# Side-chain replacements in a minibinder for a response regulator receiver protein

The target is a response regulator receiver protein from Cyanophyceae.

Target sequence: MSLTLVGTVLIVEDSPSELELMSHYLKESGYNVIKTSGAKEALEQAILQNPDAIVTDVVMPGMSGFELCRSLKKNPATQKLPIVICSSKNLEIDRLWAMKQGADVYITKPYTREQLLRAIKSVVI

Starting binder: QDYAEYFAPSASPGEKAEMEEIFRELVLKNGEFEEDDKRAFARDMFADPRQLPRTLRQLRRLRRRLRRRLRRRR

A model of the two together, with the target as the first chain:
């Protein structure tokens, strides 16, 4: 009877269609999904909901995904939270900078269902 | 605009010129960094003189790869 949820993933994406696509992929694989559209909401939800991982875009109004990483790592309540960055930028400088900010995995857009799930599985389990 | 103020004060004039060129090319011209991220990059990557040799080696490699990529997209 019970398909046990494999974990809770907080996603941060200001594009509604991309947010729904990512949510759909994760839900189909048994994850509970918390959707947020900006970094400020994501910081609040990360503390309140204590998810198993966060997936964030980089380019967002206000606080960027890089700034979000820095903020999460500075807060003891969230500093252990695994961070996956999902970005349209595919330059090595963007990946280098992401890792310096505390990201654990970097995937580029466009991504496949398999690429997303592999990234999440690598940090949740 | 004063990103060089974050660079290690003890860096030589040649090192500072190189850091400025690399920053301009990798971050200002070709990056999608917001203003706060540009400042954070300058501080984290260029402020510690003990790390500069390693950092510059790494960024020179990335600059070469970027230049090759831009040529191929023509």
């Amino acid at each position: 009877m019970s398909l046990t949820l494999v974990g809770t993933v907080l996603i941060v994406e200001d594009s509604p269609s991309e947010l729904e696509l990512m949510s759909h992929y994760l839900k189909e694989s048994g994850y509970n999904v918390i959707k947020t559209s900006g970094a400020k909401e994501a910081l609040e939800q990360a503390i309140l909901q204590n998810p198993d991982a966060i997936v964030t875009d980089v380019v967002m109004p206000g606080m960027s995904g890089f700034e979000l990483c820095r903020s999460l790592k500075k807060n003891p309540a969230t500093q252990k939270l695994p961070i996956v960055i999902c970005s349209s930028k595919n330059l090595e400088i963007d990946r280098l900078w992401a890792m310096k900010q505390g990201a654990d995995v970097y995937i580029t857009k466009p991504y496949t269902r398999e690429q997303l799930l592999r990234a999440i599985k690598s940090v949740v389990i | 605009q004063d990103y060089a103020e974050y660079f290690a004060p003890s860096a030589s004039p040649g090192e500072k010129a190189e850091m400025e060129e690399i920053f301009r090319e990798l971050v200002l011209k070709n990056g999608e960094f917001e203003e706060d991220d540009k400042r954070a990059f300058a501080r984290d990557m260029f402020a510690d003189p003990r790390q500069l040799p390693r950092t510059l080696r790494q960024l020179r490699r990335l600059r070469r790869r970027l230049r090759r990529r831009l040529r191929r997209r023509r």

All structures and binding outcomes here are computational predictions, and none has been measured.

## Round 1: Phe33Val

Binder Phe33, a loop residue resting against target Trp97, becomes valine. Predicted affinity decreases sharply, and the starting design remains the incumbent. The variant cannot be placed reliably on the target; valine is probably too short to supply the ring's broad nonpolar contact.

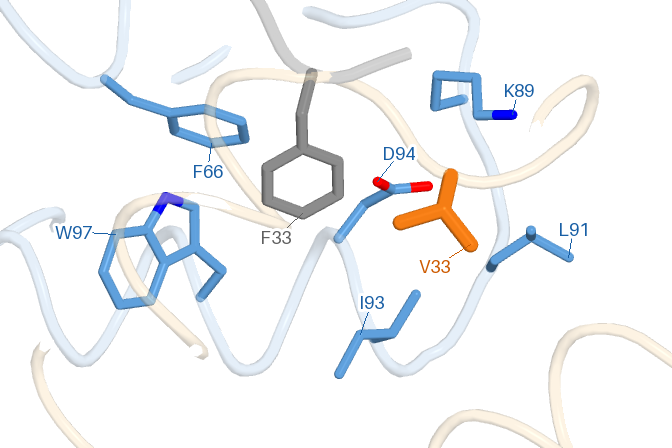
Phe33Val laid onto the earlier pose, with the old side chain gray, the new one orange, and target residues including Ile93 and Trp97 blue. These views use one predicted model apiece and draw its polar contacts as dashes; the text follows the consensus of the predictions, so the two can differ.

## Round 2: Glu34Ser

Serine replaces the binder's loop residue Glu34, which only grazes target Ser64. The variant is predicted to bind better and becomes the incumbent. Ser34 itself makes little contact, but binder Asn30 gains a hydrogen bond to target Asp94, while binder Asp36 meets target Glu67 and forms a salt bridge with Arg70. Removing a negative charge near Glu67 may ease the approach.

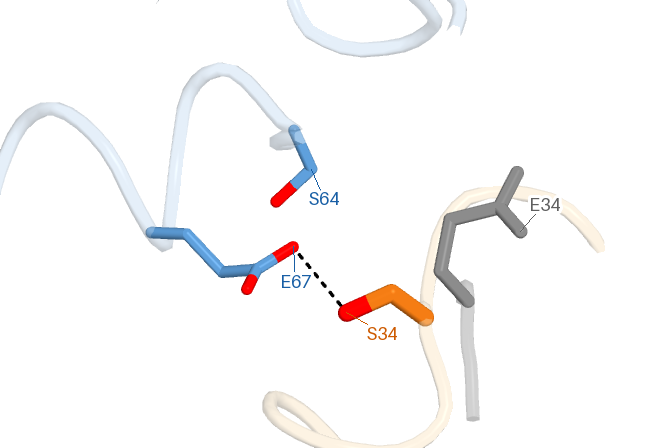
Glu34Ser beside target Ser64 and Glu67.

## Round 3: Phe41Leu

In the binder's second helix, Phe41 lies across target Ile93 and Trp97. Replacing it with leucine is predicted to destabilize the complex, so phenylalanine stays. Leu41 reaches only Trp97, and among other shifts, binder Leu26 also loses touch with Ile93. The smaller side chain seems to leave this hydrophobic patch partly uncovered.

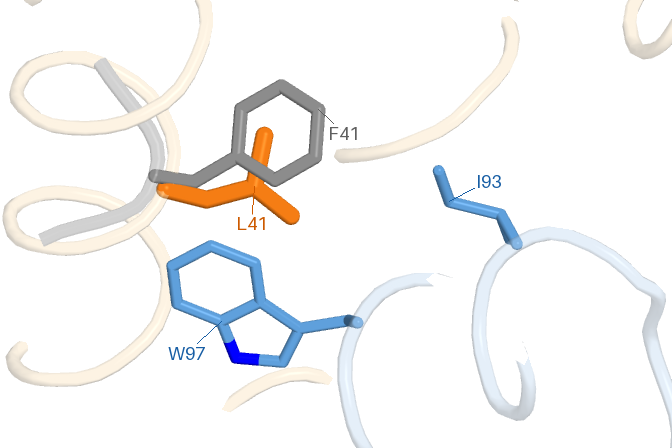
Phe41Leu with target Ile93 and Trp97.

## Round 4: Ala40Val/Arg69Trp

Binder Ala40, in the second helix against target Arg70 and Trp97, becomes valine. Binder Arg69, which hydrogen-bonds to target Asn90 and touches Leu91 from the third helix, becomes tryptophan. The pair is far inferior by the score and is dropped. No dependable bound structure emerges. Added bulk could be the trouble at either site, but the two effects cannot be separated.

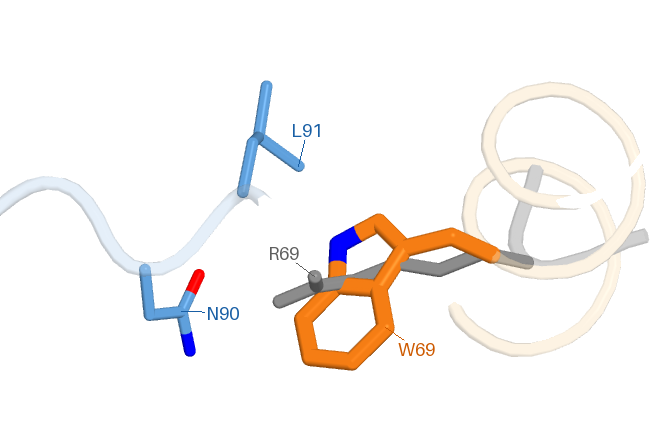
Arg69Trp laid onto the earlier pose, near target Asn90 and Leu91.

## Round 5: Arg69Leu

Binder Arg69, the partner of target Asn90 and Leu91, now changes alone, to leucine. The variant is predicted to bind much worse and is set aside. Its placement is uncertain, but the result suggests that arginine's reach or charged tip matters here.

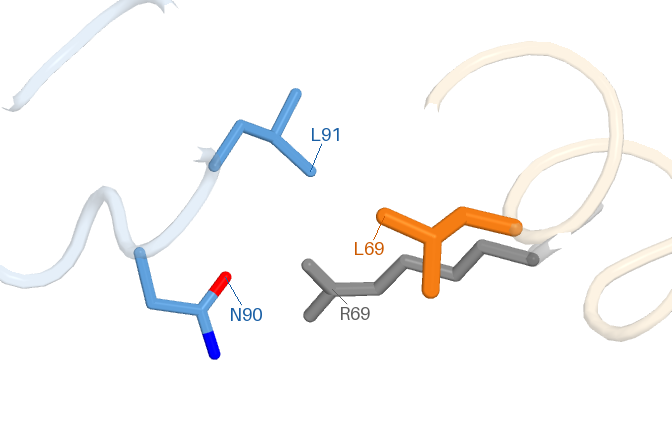
Arg69Leu with target Asn90 and Leu91.

## Round 6: Asp36Glu

Glutamate replaces Asp36 of the binder's second helix, which pairs with target Arg70 but presses close to the like-charged Glu67. Predicted affinity increases, and the replacement is carried forward. Glu36 still touches Glu67, with neither the close repulsion nor the salt bridge. Its extra methylene may let the two carboxylates separate. Binder Arg69 loses its contacts with target Asn90 and Leu91, so those alone are unlikely to explain the previous round.

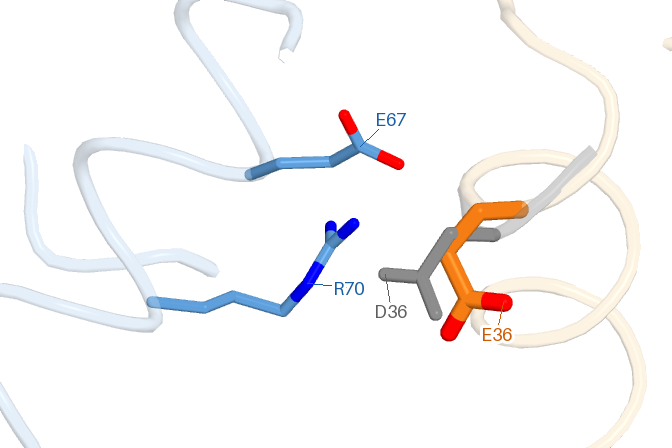
Asp36Glu near target Glu67 and Arg70.

## Round 7: Met45Phe

Binder Met45, which meets target Trp97 and Lys100 from the second helix, becomes phenylalanine. This is predicted to destabilize the complex greatly, and the incumbent stands. The ring adds contact with target Leu96, but the binder's loop loses hydrogen bonds to target Ser87 and Asp94. A rigid ring may shift the binder where flexible methionine adapts.

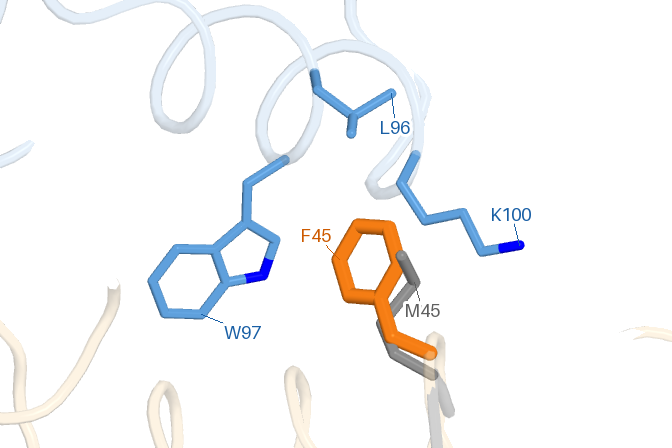
Met45Phe among target Leu96, Trp97 and Lys100.

## Round 8: Leu62Ile

In the binder's third helix, Leu62 nestles against target Glu92, Ile93 and Leu96. With isoleucine there, the design is superior by the score and takes over as incumbent. Ile62 has the same partners, and binder Glu32 loses touch with target Val58, so the contacts do not explain the gain. The different branching may simply fit better.

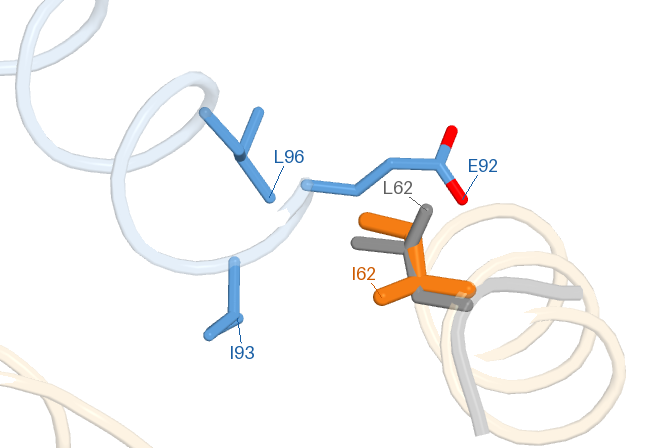
Leu62Ile with target Glu92, Ile93 and Leu96.

## Round 9: Gly31Asn

Asparagine replaces Gly31, a binder loop residue that skims target Lys89, Ile93 and Asp94. Predicted affinity is essentially unchanged, and glycine is retained. Asn31 only brushes target Val59 and Lys89, apparently finding room but no useful partner.

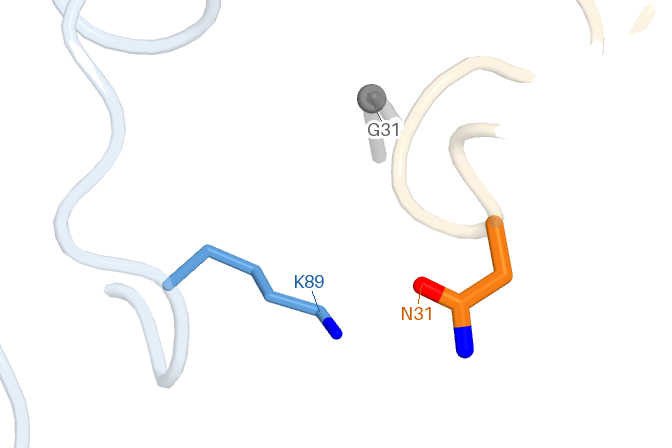
Gly31Asn near target Lys89, with the old binder laid onto the new pose.

## Round 10: Gln51Arg

Gln51, in the binder's third helix and without lasting target contact, becomes arginine. The variant is predicted to bind worse and is not kept. Arg51 has no regular partner on the target either, so the contacts leave this result unexplained.

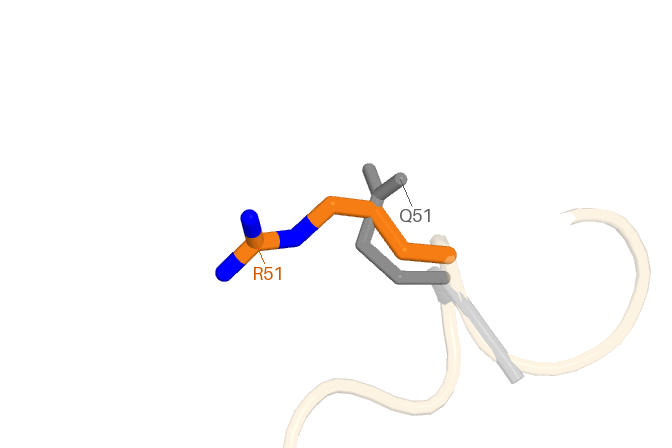
Gln51Arg, with no target residue close enough to draw.

## Round 11: Asp37Leu/Arg65Asn

Leucine replaces Asp37 in the binder's second helix, which hydrogen-bonds to target Ser64, touches Phe66 and pairs with Arg70. Asparagine replaces Arg65 in the third, which lies along target Glu92 in a salt bridge. Predicted affinity decreases steeply, and both are discarded. There is no trustworthy model of this complex. Removing two complementary charges is a plausible cause, though the share of each is unknown.

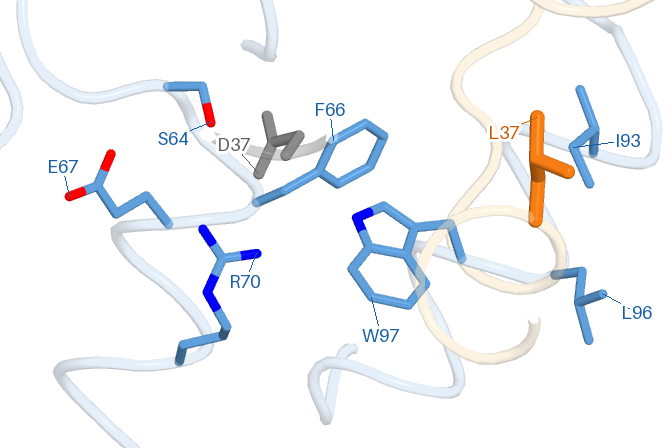
Asp37Leu laid onto the earlier pose, with target residues including Ser64, Phe66 and Arg70.

## Round 12: Gln58Phe

Binder Gln58, leaning on target Leu96 from the third helix, becomes phenylalanine. The result is far inferior by the score, so glutamine stays. Phe58 still meets Leu96, but binder Arg69 loses a hydrogen bond that the incumbent makes to the backbone of target Asn90. The ring may nudge the helix out of position.

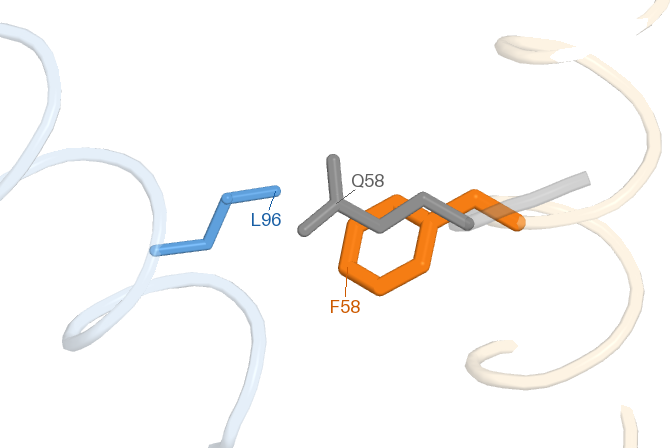
Gln58Phe beside target Leu96.

## Round 13: Phe41Leu

Leucine again replaces binder Phe41, which spans target Ile93 and Trp97, now in a binder carrying Glu36 and Ile62. This variant is predicted to bind much worse and is dropped. Leu41 once more loses Ile93, and new binder contacts with target Phe66 and Leu96 do not compensate. Losses in both backgrounds suggest that the ring's value lies in covering two residues at once.

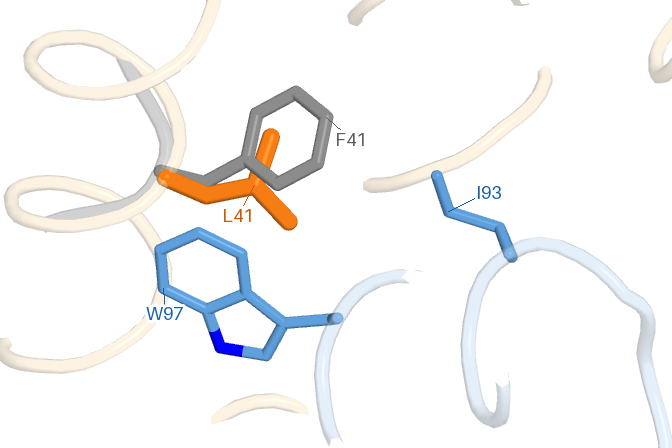
Phe41Leu alongside target Ile93 and Trp97.

## Round 14: Phe41Tyr/Gln58Val

Binder Phe41, on target Ile93 and Trp97, becomes tyrosine, while binder Gln58, on target Leu96, becomes valine. Together they are predicted to destabilize the complex severely, leaving the incumbent in place. The bound arrangement is too uncertain to read. Burying a hydroxyl could be costly, as could putting a β-branched residue at this point in the helix, but neither is tested alone.

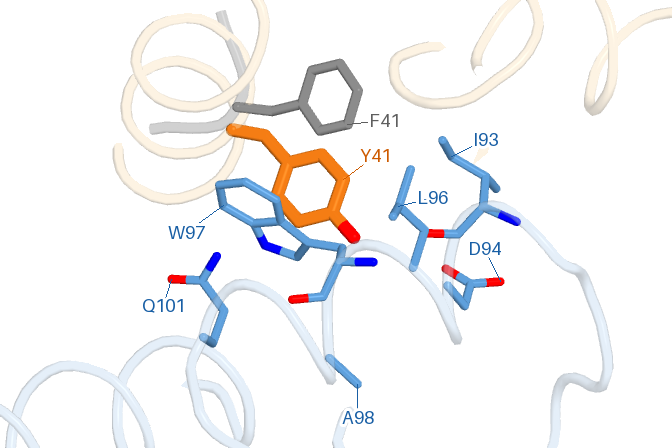
Phe41Tyr laid onto the earlier pose, with target residues including Ile93, Leu96 and Trp97.

## Round 15: Ser34Asn/Glu36Tyr

Asparagine replaces binder Ser34, in glancing contact with target Ser64, and tyrosine replaces binder Glu36, which lies against target Glu67. The pair is predicted to stabilize the complex, and both join the incumbent. Asn34 hydrogen-bonds to the backbone of target Gly62, while Tyr36 meets Glu67 without a negative charge. Target Arg70 switches its salt bridge from binder Asp37 to Asp44 and now lies near the like-charged binder Arg43. The new hydrogen bond, the removed charge or both may account for the gain.

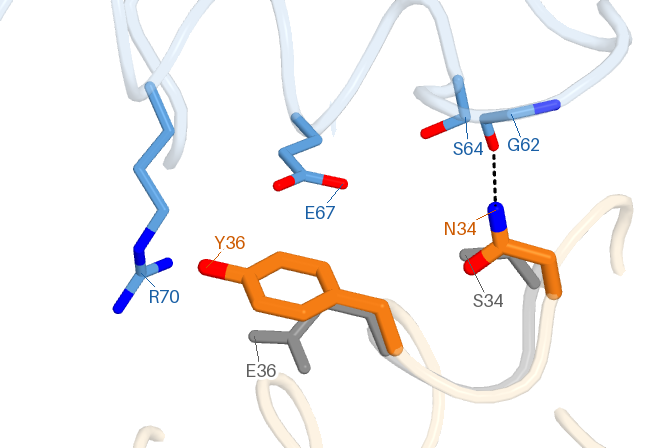
Ser34Asn/Glu36Tyr with target Gly62, Ser64, Glu67 and Arg70.

## Round 16: Glu32Phe

Phenylalanine replaces the binder's loop residue Glu32, which touches target Val59 and Lys89 and hydrogen-bonds to Ser87 and Ser88. The glutamate also makes a backbone hydrogen bond to target Asp94, despite their like charges. Predicted affinity decreases greatly, and the replacement is rejected. Phe32 preserves the packing and the backbone bond but loses both serine bonds, and binder Asn34 releases target Gly62. This site seems to need a polar tip.

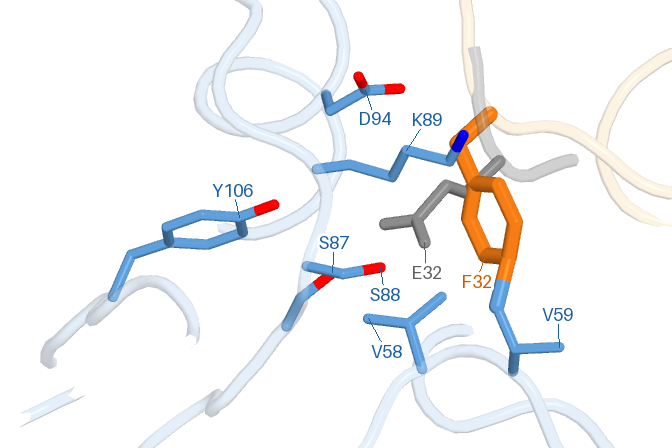
Glu32Phe among target residues including Ser87, Ser88, Lys89 and Asp94.

## Round 17: Glu32Arg

Binder Glu32, bonded to the two target serines and close to Asp94, becomes arginine. The variant is predicted to bind about equally well, and glutamate is kept. Arg32 gives up the serine bonds but forms a salt bridge with target Asp94 and lies along Val58, Val59 and Lys89. One set of polar interactions apparently pays for the other.

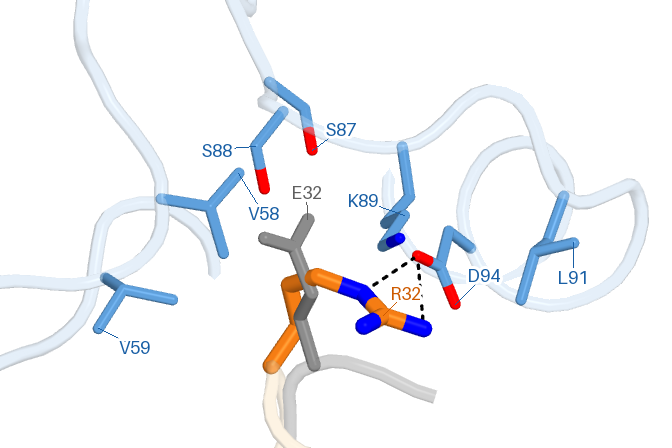
Glu32Arg among target residues including Val58, Val59, Lys89 and Asp94.

## The resulting design and what the target favors

The best design is that of round 15, which carries Glu34Asn/Asp36Tyr/Leu62Ile relative to the start and is predicted to bind far better than the starting binder.

Final binder: QDYAEYFAPSASPGEKAEMEEIFRELVLKNGEFNEYDKRAFARDMFADPRQLPRTLRQLRRIRRRLRRRLRRRR

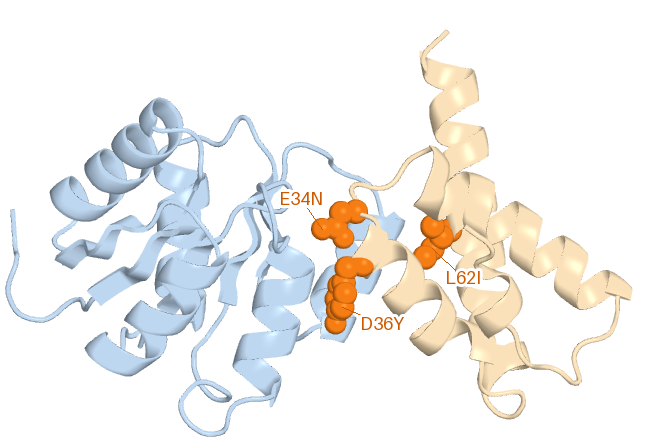
The final complex, with the target pale blue, the binder pale orange and side chains that differ from the start as orange spheres.

The predictions favor a binder that covers the hydrophobic patch of target Ile93, Leu96 and Trp97. On the binder, that means phenylalanine at 33 and 41, flexible methionine at 45 and isoleucine at 62, with glutamine preferred to phenylalanine at 58.

Around this core, they favor polar partners. Binder position 32 takes a long charged side chain of either sign, and 69 does best with arginine. Neutral, polar Asn34 and Tyr36 together suit the surface around target Gly62 and Glu67, while binder Asp37 and Arg65, tested only jointly, appear worth keeping opposite target Ser64 and Glu92.

The predictions argue against shrinking the core phenylalanines, crowding negative charge near target Glu67, stripping the polar tip from binder position 32 or 69, and introducing phenylalanine at 45 or 58, even where it adds contact.